Side-chain swaps in an antibody Fv against mRNA interferase RelE/StbE

The target is the mRNA interferase RelE/StbE from Bacteroidota: MKIEFTKKFQKQVVKSADRATKKKLLDIIQQTQQANSLNNIRKLKKLKGYNNTYRIRLGDYRIGIYIQKDTVIFAAFDHRSDIYKYFP

The starting Fv, with each chain numbered sequentially, is: VH: QVQLVQSGAEVKKPGASVKVSCKAFGYTFTNYLIHWVRQAPGQGLEWVGWILVESGDTNYAQKFQGRVTMTRDTSISTAYMELSRLRSDDTAVYYCARSLLFLNILDIWGQGTMVTVSS VL: DIQMTQSPSSVSASVGDRVTIACRASESIDNWLNWYQQRPGKAPQLLIYAANTRASGVPSRFSGSGSGTDFTLTINSLQPEDFATYYCQQDNTEHVTFGGGTKLEIK

Folding the sequences together gives this model.
Amino acid sequence: MKIEFTKKFQKQVVKSADRATKKKLLDIIQQTQQANSLNNIRKLKKLKGYNNTYRIRLGDYRIGIYIQKDTVIFAAFDHRSDIYKYFP
Amino acid sequence: QVQLVQSGAEVKKPGASVKVSCKAFGYTFTNYLIHWVRQAPGQGLEWVGWILVESGDTNYAQKFQGRVTMTRDTSISTAYMELSRLRSDDTAVYYCARSLLFLNILDIWGQGTMVTVSS
Amino acid sequence: DIQMTQSPSSVSASVGDRVTIACRASESIDNWLNWYQQRPGKAPQLLIYAANTRASGVPSRFSGSGSGTDFTLTINSLQPEDFATYYCQQDNTEHVTFGGGTKLEIK
């Protein structure tokens, strides 16, 4: 699938101090690029009440995404306790 | 198919400036950092800095602060490095390379641009 | 900046030999070390990242190991195409630094 990153997502990831988390995030991004459908994206969950809005679980972190046609838009990356205060 | 293609060799006099281009093919340009790395003849690799393509934010090695400017034009998927006040010890091959925005793993490199600074 | 020291600066070896190249960081970089291969007249190519993970398409005869300050690249059963210069690079800080390189020459 095609991927894009928002400015917010890029800043959140670059700011992260945890290299192990960054490596796991790299693995998720690479798997998403290689995926042929939503069913091939592991730990994906749709967010109730929002169109085309999902999250991917990464330990205590969450990755907020939008999916439009064949494009996955990485929009937020934050701790599970914080991300839903502003995402979507 | 994923590749970075750089501009051609440059010959400059001391005190001049040079601007090297790096055009990206086969991937989403704004998803990555572009690094610049130079290699003087017979020497090792020296990191010059990176640009975050989406925002234009830059990070330069201290040695190049005040002399280097990195820019990009996202409409043509091209990054640029400009080095000013050139000296003879700036003679090197200048490479562009990409990495994902959160790890400095340089997975794709351009072919290099030879910049020669001579009087 | 973190200083990266490679040894040896050059090594001569024959096809089929096992070669080990060392890289030392001036402070701990955990496992955030990458290795690059540069064939004569060519751009560098990514070989190993995160100390021990082979990049896509890299033959299994290449392996990386180490953590903290001491890292090694091992090439088992050298092939003719492996005669090149090898660079380590730390990925632990915002400023990237490379080792000085190790030139691997045919004996």

All structures and binding outcomes here are computed predictions, not measurements.

With VH S55A, predicted association with the target is favored over the starting design. Ser55, in CDR-H2, has no consistent contact, whereas alanine rests against target Lys11. VH Trp50 and Leu52 also settle onto target Val14, and Leu52 onto Gln10, so losing the hydroxyl may let the loop sit more snugly on this helix. The swap is carried forward.

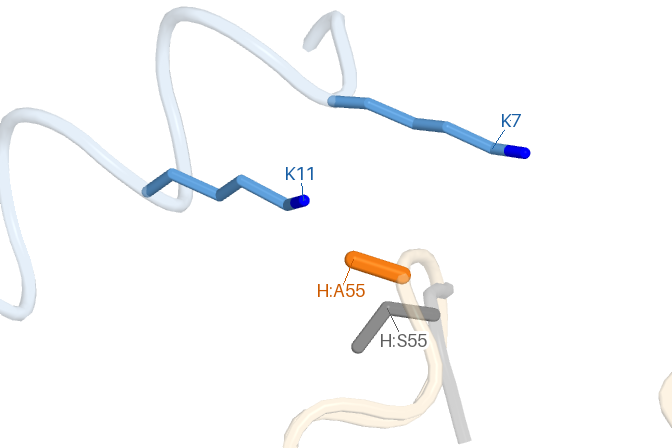
VH S55A beside target Lys7 and Lys11, with the old side chain gray, the new one orange and target residues blue. Each close-up shows one of several predicted models, with close polar atoms joined by dashes; a bond that most other predictions lack is treated as absent in the text.

The pair VH F102T/VL D91W is expected to weaken the complex relative to the best design so far. Phe102, in CDR-H3, lies against target Val13, Lys22, Leu25, Leu26 and Ile29; threonine manages only a contact with Val14 and a hydrogen bond to Lys22. In CDR-L3, tryptophan gives up Asp91's salt bridge and backbone hydrogen bond to target Arg19. Either loss could be responsible.

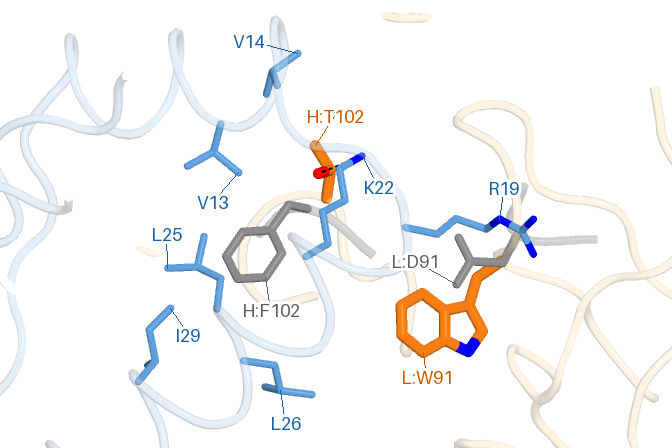
VH F102T/VL D91W with target Val13, Val14, Arg19, Lys22, Leu25, Leu26 and Ile29.

Adding VH D57M should, by prediction, make binding weaker. Asp57, in CDR-H2, forms a salt bridge with target Lys11. Uncharged methionine cannot replace it and only grazes target Val14, which also loses its contact with VH Leu52.

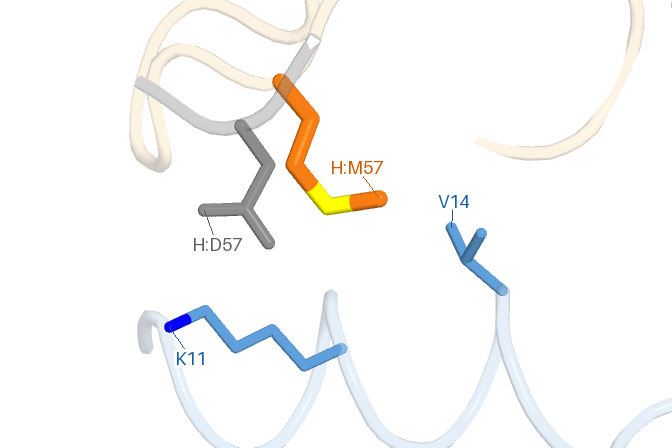
VH D57M with target Lys11 and Val14.

The VL W32D variant is predicted to bind about as well as the best design so far. Trp32, in CDR-L1, leans on target Arg19. Aspartate keeps that contact and adds salt bridges to Arg19 and Lys23, perhaps just offsetting the lost aromatic surface and the cost of desolvating a charge. Tryptophan stays.

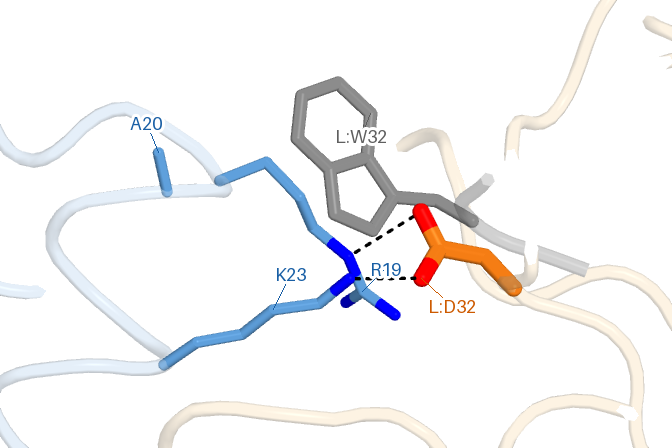
VL W32D with target Arg19, Ala20 and Lys23.

For the binder carrying VH L52Q, modelled association is disfavored. Leu52 fits against target Gln10, Lys11 and Val14, while the polar glutamine finds no lasting partner. The Fv shifts, separating VH Asn31 from target Phe5 and VH Trp50 from Val14. New salt bridges from VH Glu54 to target Lys7 and Lys11 apparently do not compensate.

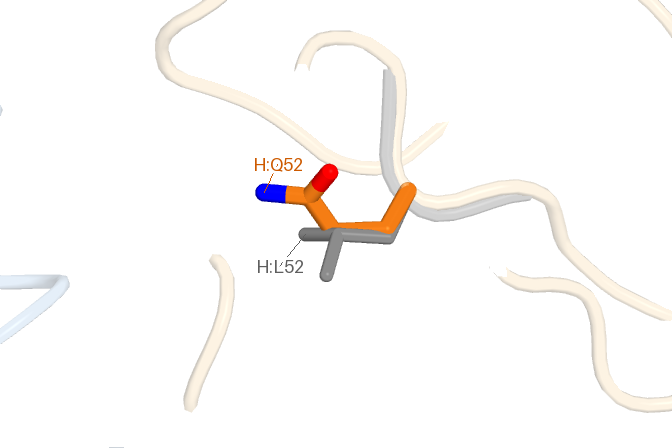
VH L52Q, with the old binder laid onto the new pose and no target residue close enough to draw.

VH F102Q is expected to weaken the complex. Glutamine touches only target Val14, abandoning the largely hydrophobic patch that the phenyl ring covers. This suggests that the patch needs a nonpolar partner, and that threonine contributes to the earlier pair's decline.

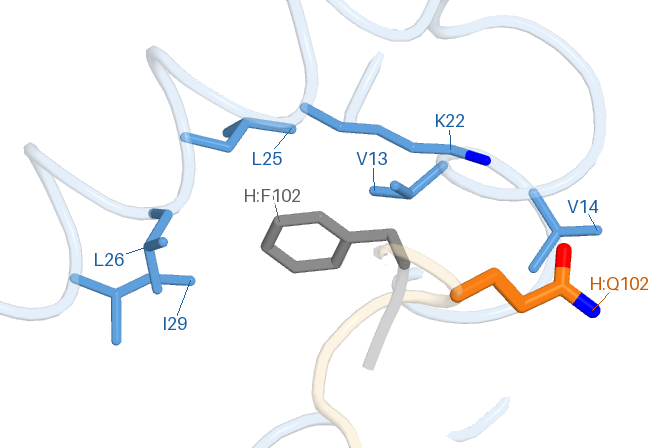
VH F102Q with target Val13, Val14, Lys22, Leu25, Leu26 and Ile29.

Introducing VH N31G makes predicted binding much weaker. Asn31, in CDR-H1, sits against Phe5 on a target strand. With glycine the Fv cannot be placed reliably, so lost packing and a floppier loop are only plausible explanations.

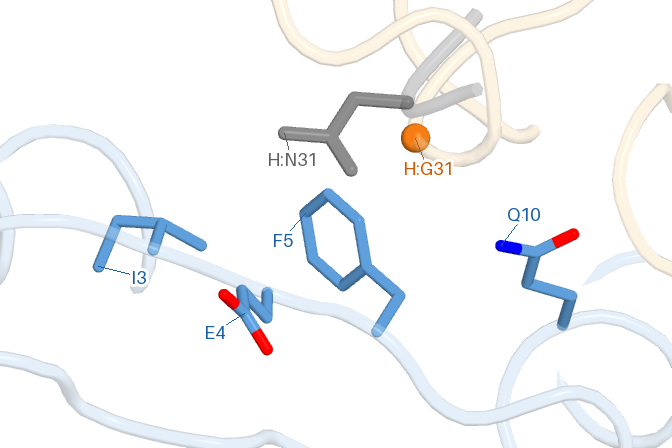
VH N31G with target Ile3, Glu4, Phe5 and Gln10.

The VH D57Y variant is expected to bind far less avidly than the best design so far. Tyrosine removes the charge that pairs with target Lys11, and its rigid ring may be harder to accommodate than methionine. The modelled complex is too uncertain to confirm any crowding.

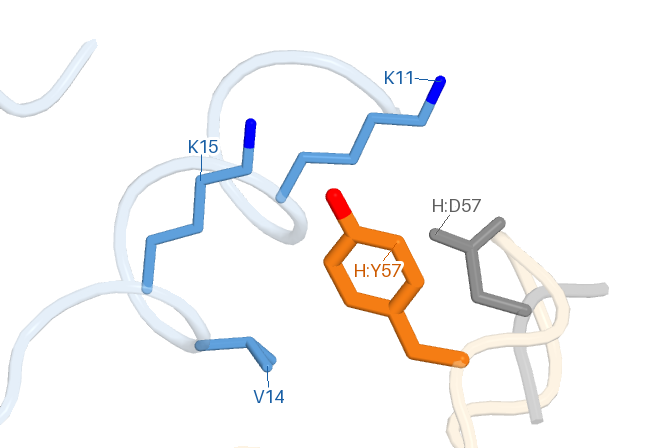
VH D57Y with target Lys11, Val14 and Lys15.

With VH L52V, computed association is disfavored, and no dependable binding orientation emerges. Valine is still hydrophobic, but shorter and branched nearer the backbone. Taken with glutamine, this suggests that spanning target Gln10, Lys11 and Val14 takes leucine's shape as well as its nonpolar character.

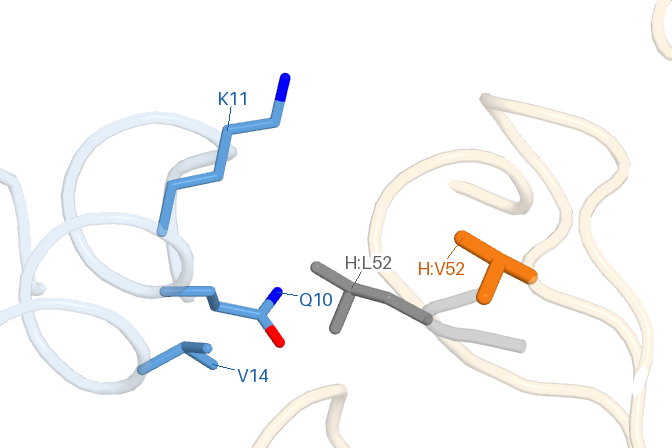
VH L52V with target Gln10, Lys11 and Val14.

VH F102Y is expected to loosen the complex. Tyrosine keeps the contact with target Val13 but loses Lys22, Leu25, Leu26 and Ile29. An aromatic ring alone is not enough, probably because the added hydroxyl is costly to bury among these side chains.

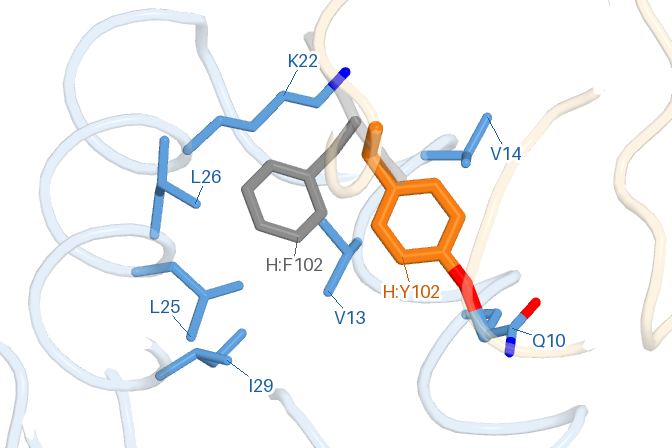
VH F102Y with target Val13, Lys22, Leu25, Leu26 and Ile29.

Adding VH N31S/VL N31G is predicted to make binding much weaker, and leaves the Fv's placement uncertain. Beforehand, VH Asn31 touches target Phe5, while VL Asn31 has no regular partner. The earlier glycine result casts suspicion on the VH swap, but this variant cannot separate the two.

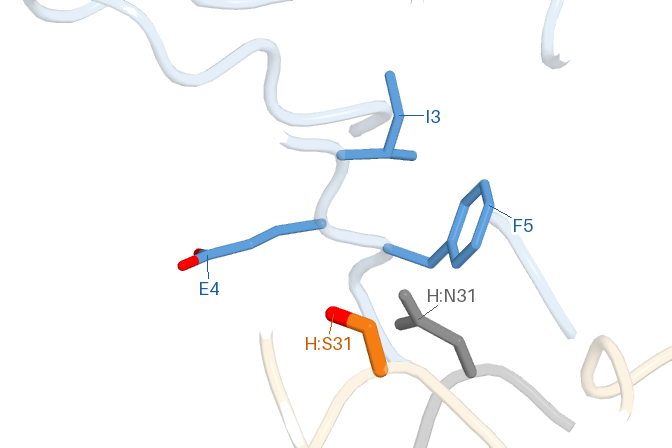
VH N31S with target Ile3, Glu4 and Phe5.

The VH L103N variant is predicted to bind far more avidly than the best design so far. Leu103, in CDR-H3, only brushes target Arg19 and Leu26, and asparagine only brushes Arg19, so its own contacts do not explain the gain. Elsewhere, VH Leu101 now reaches target Val13, VH Phe102 reaches Phe5, and VH Asp57 lies against Lys11. A polar residue at this peripheral position may help its neighbors settle. Asn103 is carried forward with Ala55.

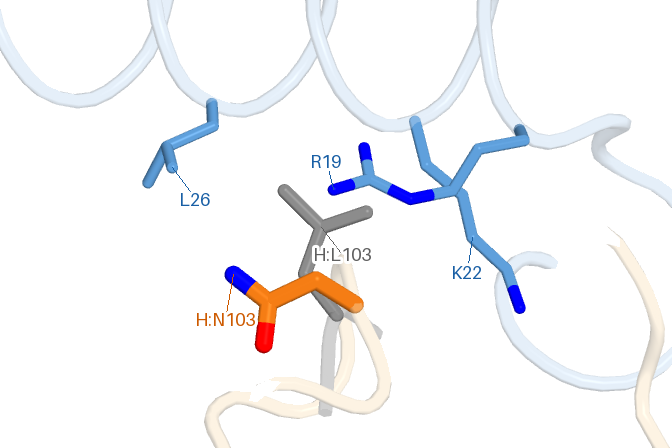
VH L103N with target Arg19, Lys22 and Leu26.

For the binder carrying VH E54I/D57Q, predicted association is strongly disfavored relative to this updated design. Glu54 normally lies along target Lys7 and Gln10, and Asp57 pairs with Lys11. Removing two negative charges beside these lysines is a likely cause, although the new geometry is unreliable and neither swap is isolated.

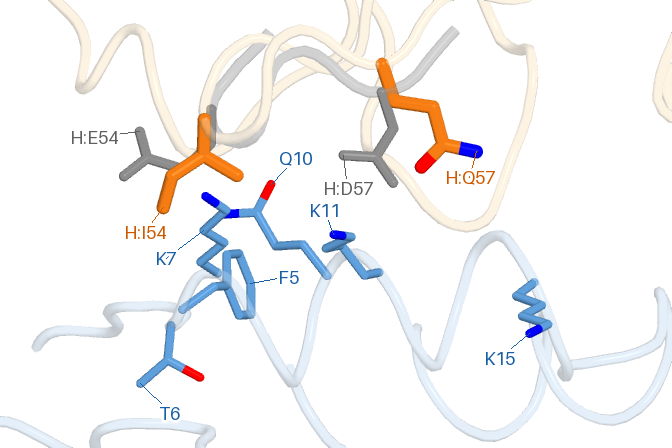
VH E54I/D57Q with target Lys7, Gln10, Lys11 and Lys15.

VH D57W/F102E is expected to weaken the complex greatly. It removes the salt bridge to target Lys11 and puts a carboxylate in place of the ring covering the hydrophobic patch, which now includes target Phe5 and Phe9. Both changes look costly, but there is no trustworthy structure to inspect.

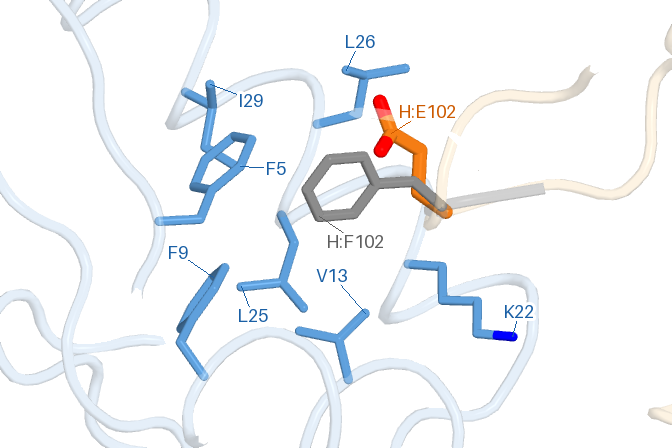
VH F102E, laid onto the earlier design's pose, with target Phe5, Phe9, Val13, Lys22, Leu25, Leu26 and Ile29.

Putting VH L100F/L101W into CDR-H3 makes computed binding much weaker. Phe100 keeps leucine's contact with target Leu26 and adds Phe5 and Ile29. Trp101 retains target Phe5, Gln10 and Val13, trades Val14 for Phe9, and hydrogen bonds to the Gln10 backbone. However, the Fv moves, pulling VH Trp50 off target Val14 and VH Leu52 off Gln10 and Lys11. The larger rings seem to gain their contacts at the expense of CDR-H2.

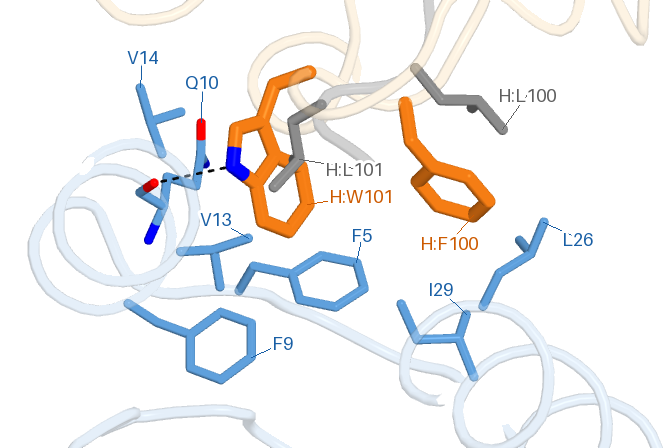
VH L100F/L101W with target Phe5, Phe9, Gln10, Val13, Val14, Leu26 and Ile29.

The VH D57G variant is expected to bind less avidly than the best design so far. Glycine loses both the packing and the salt bridge with target Lys11, and VH Phe102 slips off target Phe5 and Phe9. Since small and large replacements both fare worse, the missing charge is the likeliest common cause.

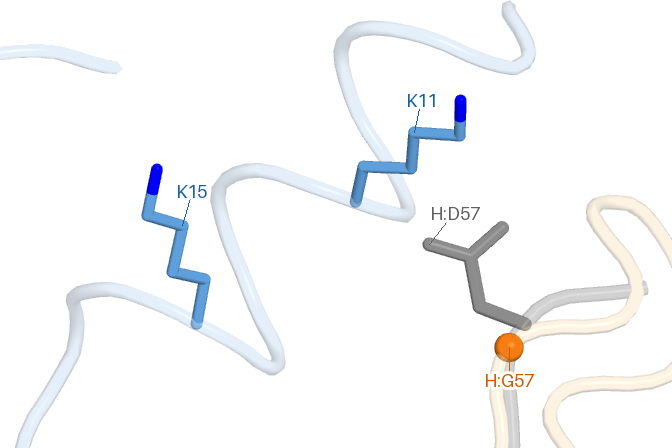
VH D57G with target Lys11 and Lys15.

With VH I34M/L101I, predicted association is favored over the best design so far. Position 34, in CDR-H1, makes no steady target contact with either side chain. Ile101 keeps target Gln10 and Val13 but gives up Phe5 and Val14, and VH Phe102 loses target Lys22. The contacts do not explain the improvement; better packing within the Fv is possible, but neither swap can be credited alone. Both are kept.

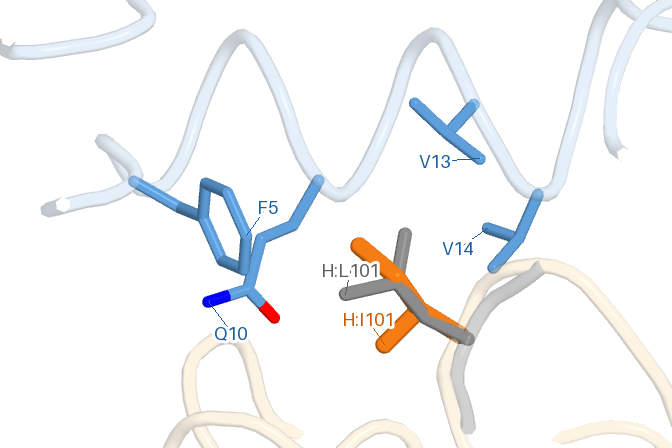
VH L101I with target Phe5, Gln10, Val13 and Val14.

The best design overall carries VH I34M/S55A/L101I/L103N, has a confidently modelled interface, and is predicted to bind far better than the start: VH: QVQLVQSGAEVKKPGASVKVSCKAFGYTFTNYLMHWVRQAPGQGLEWVGWILVEAGDTNYAQKFQGRVTMTRDTSISTAYMELSRLRSDDTAVYYCARSLIFNNILDIWGQGTMVTVSS VL: DIQMTQSPSSVSASVGDRVTIACRASESIDNWLNWYQQRPGKAPQLLIYAANTRASGVPSRFSGSGSGTDFTLTINSLQPEDFATYYCQQDNTEHVTFGGGTKLEIK

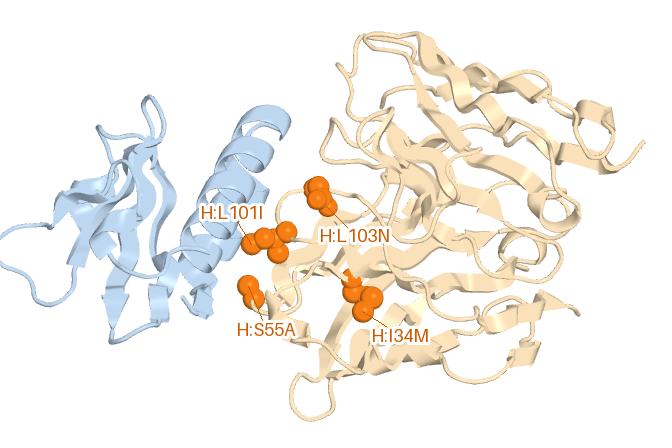
The whole final complex, with the target pale blue, the binder pale orange and side chains that differ from the start as orange spheres.

Against this target, the predictions favor a hydrophobic center flanked by acidic residues. Phenylalanine at VH 102 covers target Phe5, Phe9, Val13, Leu25, Leu26 and Ile29, supported by medium-sized aliphatic residues at VH 100 and 101 and by asparagine at 103. Along the target helix from Lys7 to Val14, the preferred VH residues are Leu52, a small Ala55 and an Asp57 that pairs with Lys11, with Trp50 and Glu54 adding packing. VH Asn31 is best left against target Phe5. VL Asp91 pairs with target Arg19, while VL 32 accepts either tryptophan or aspartate. The predictions argue against polar groups at VH 102, losing the charge at VH 57, trimming VH 31, a shorter or polar residue at VH 52, and enlarging VH 100 and 101 together.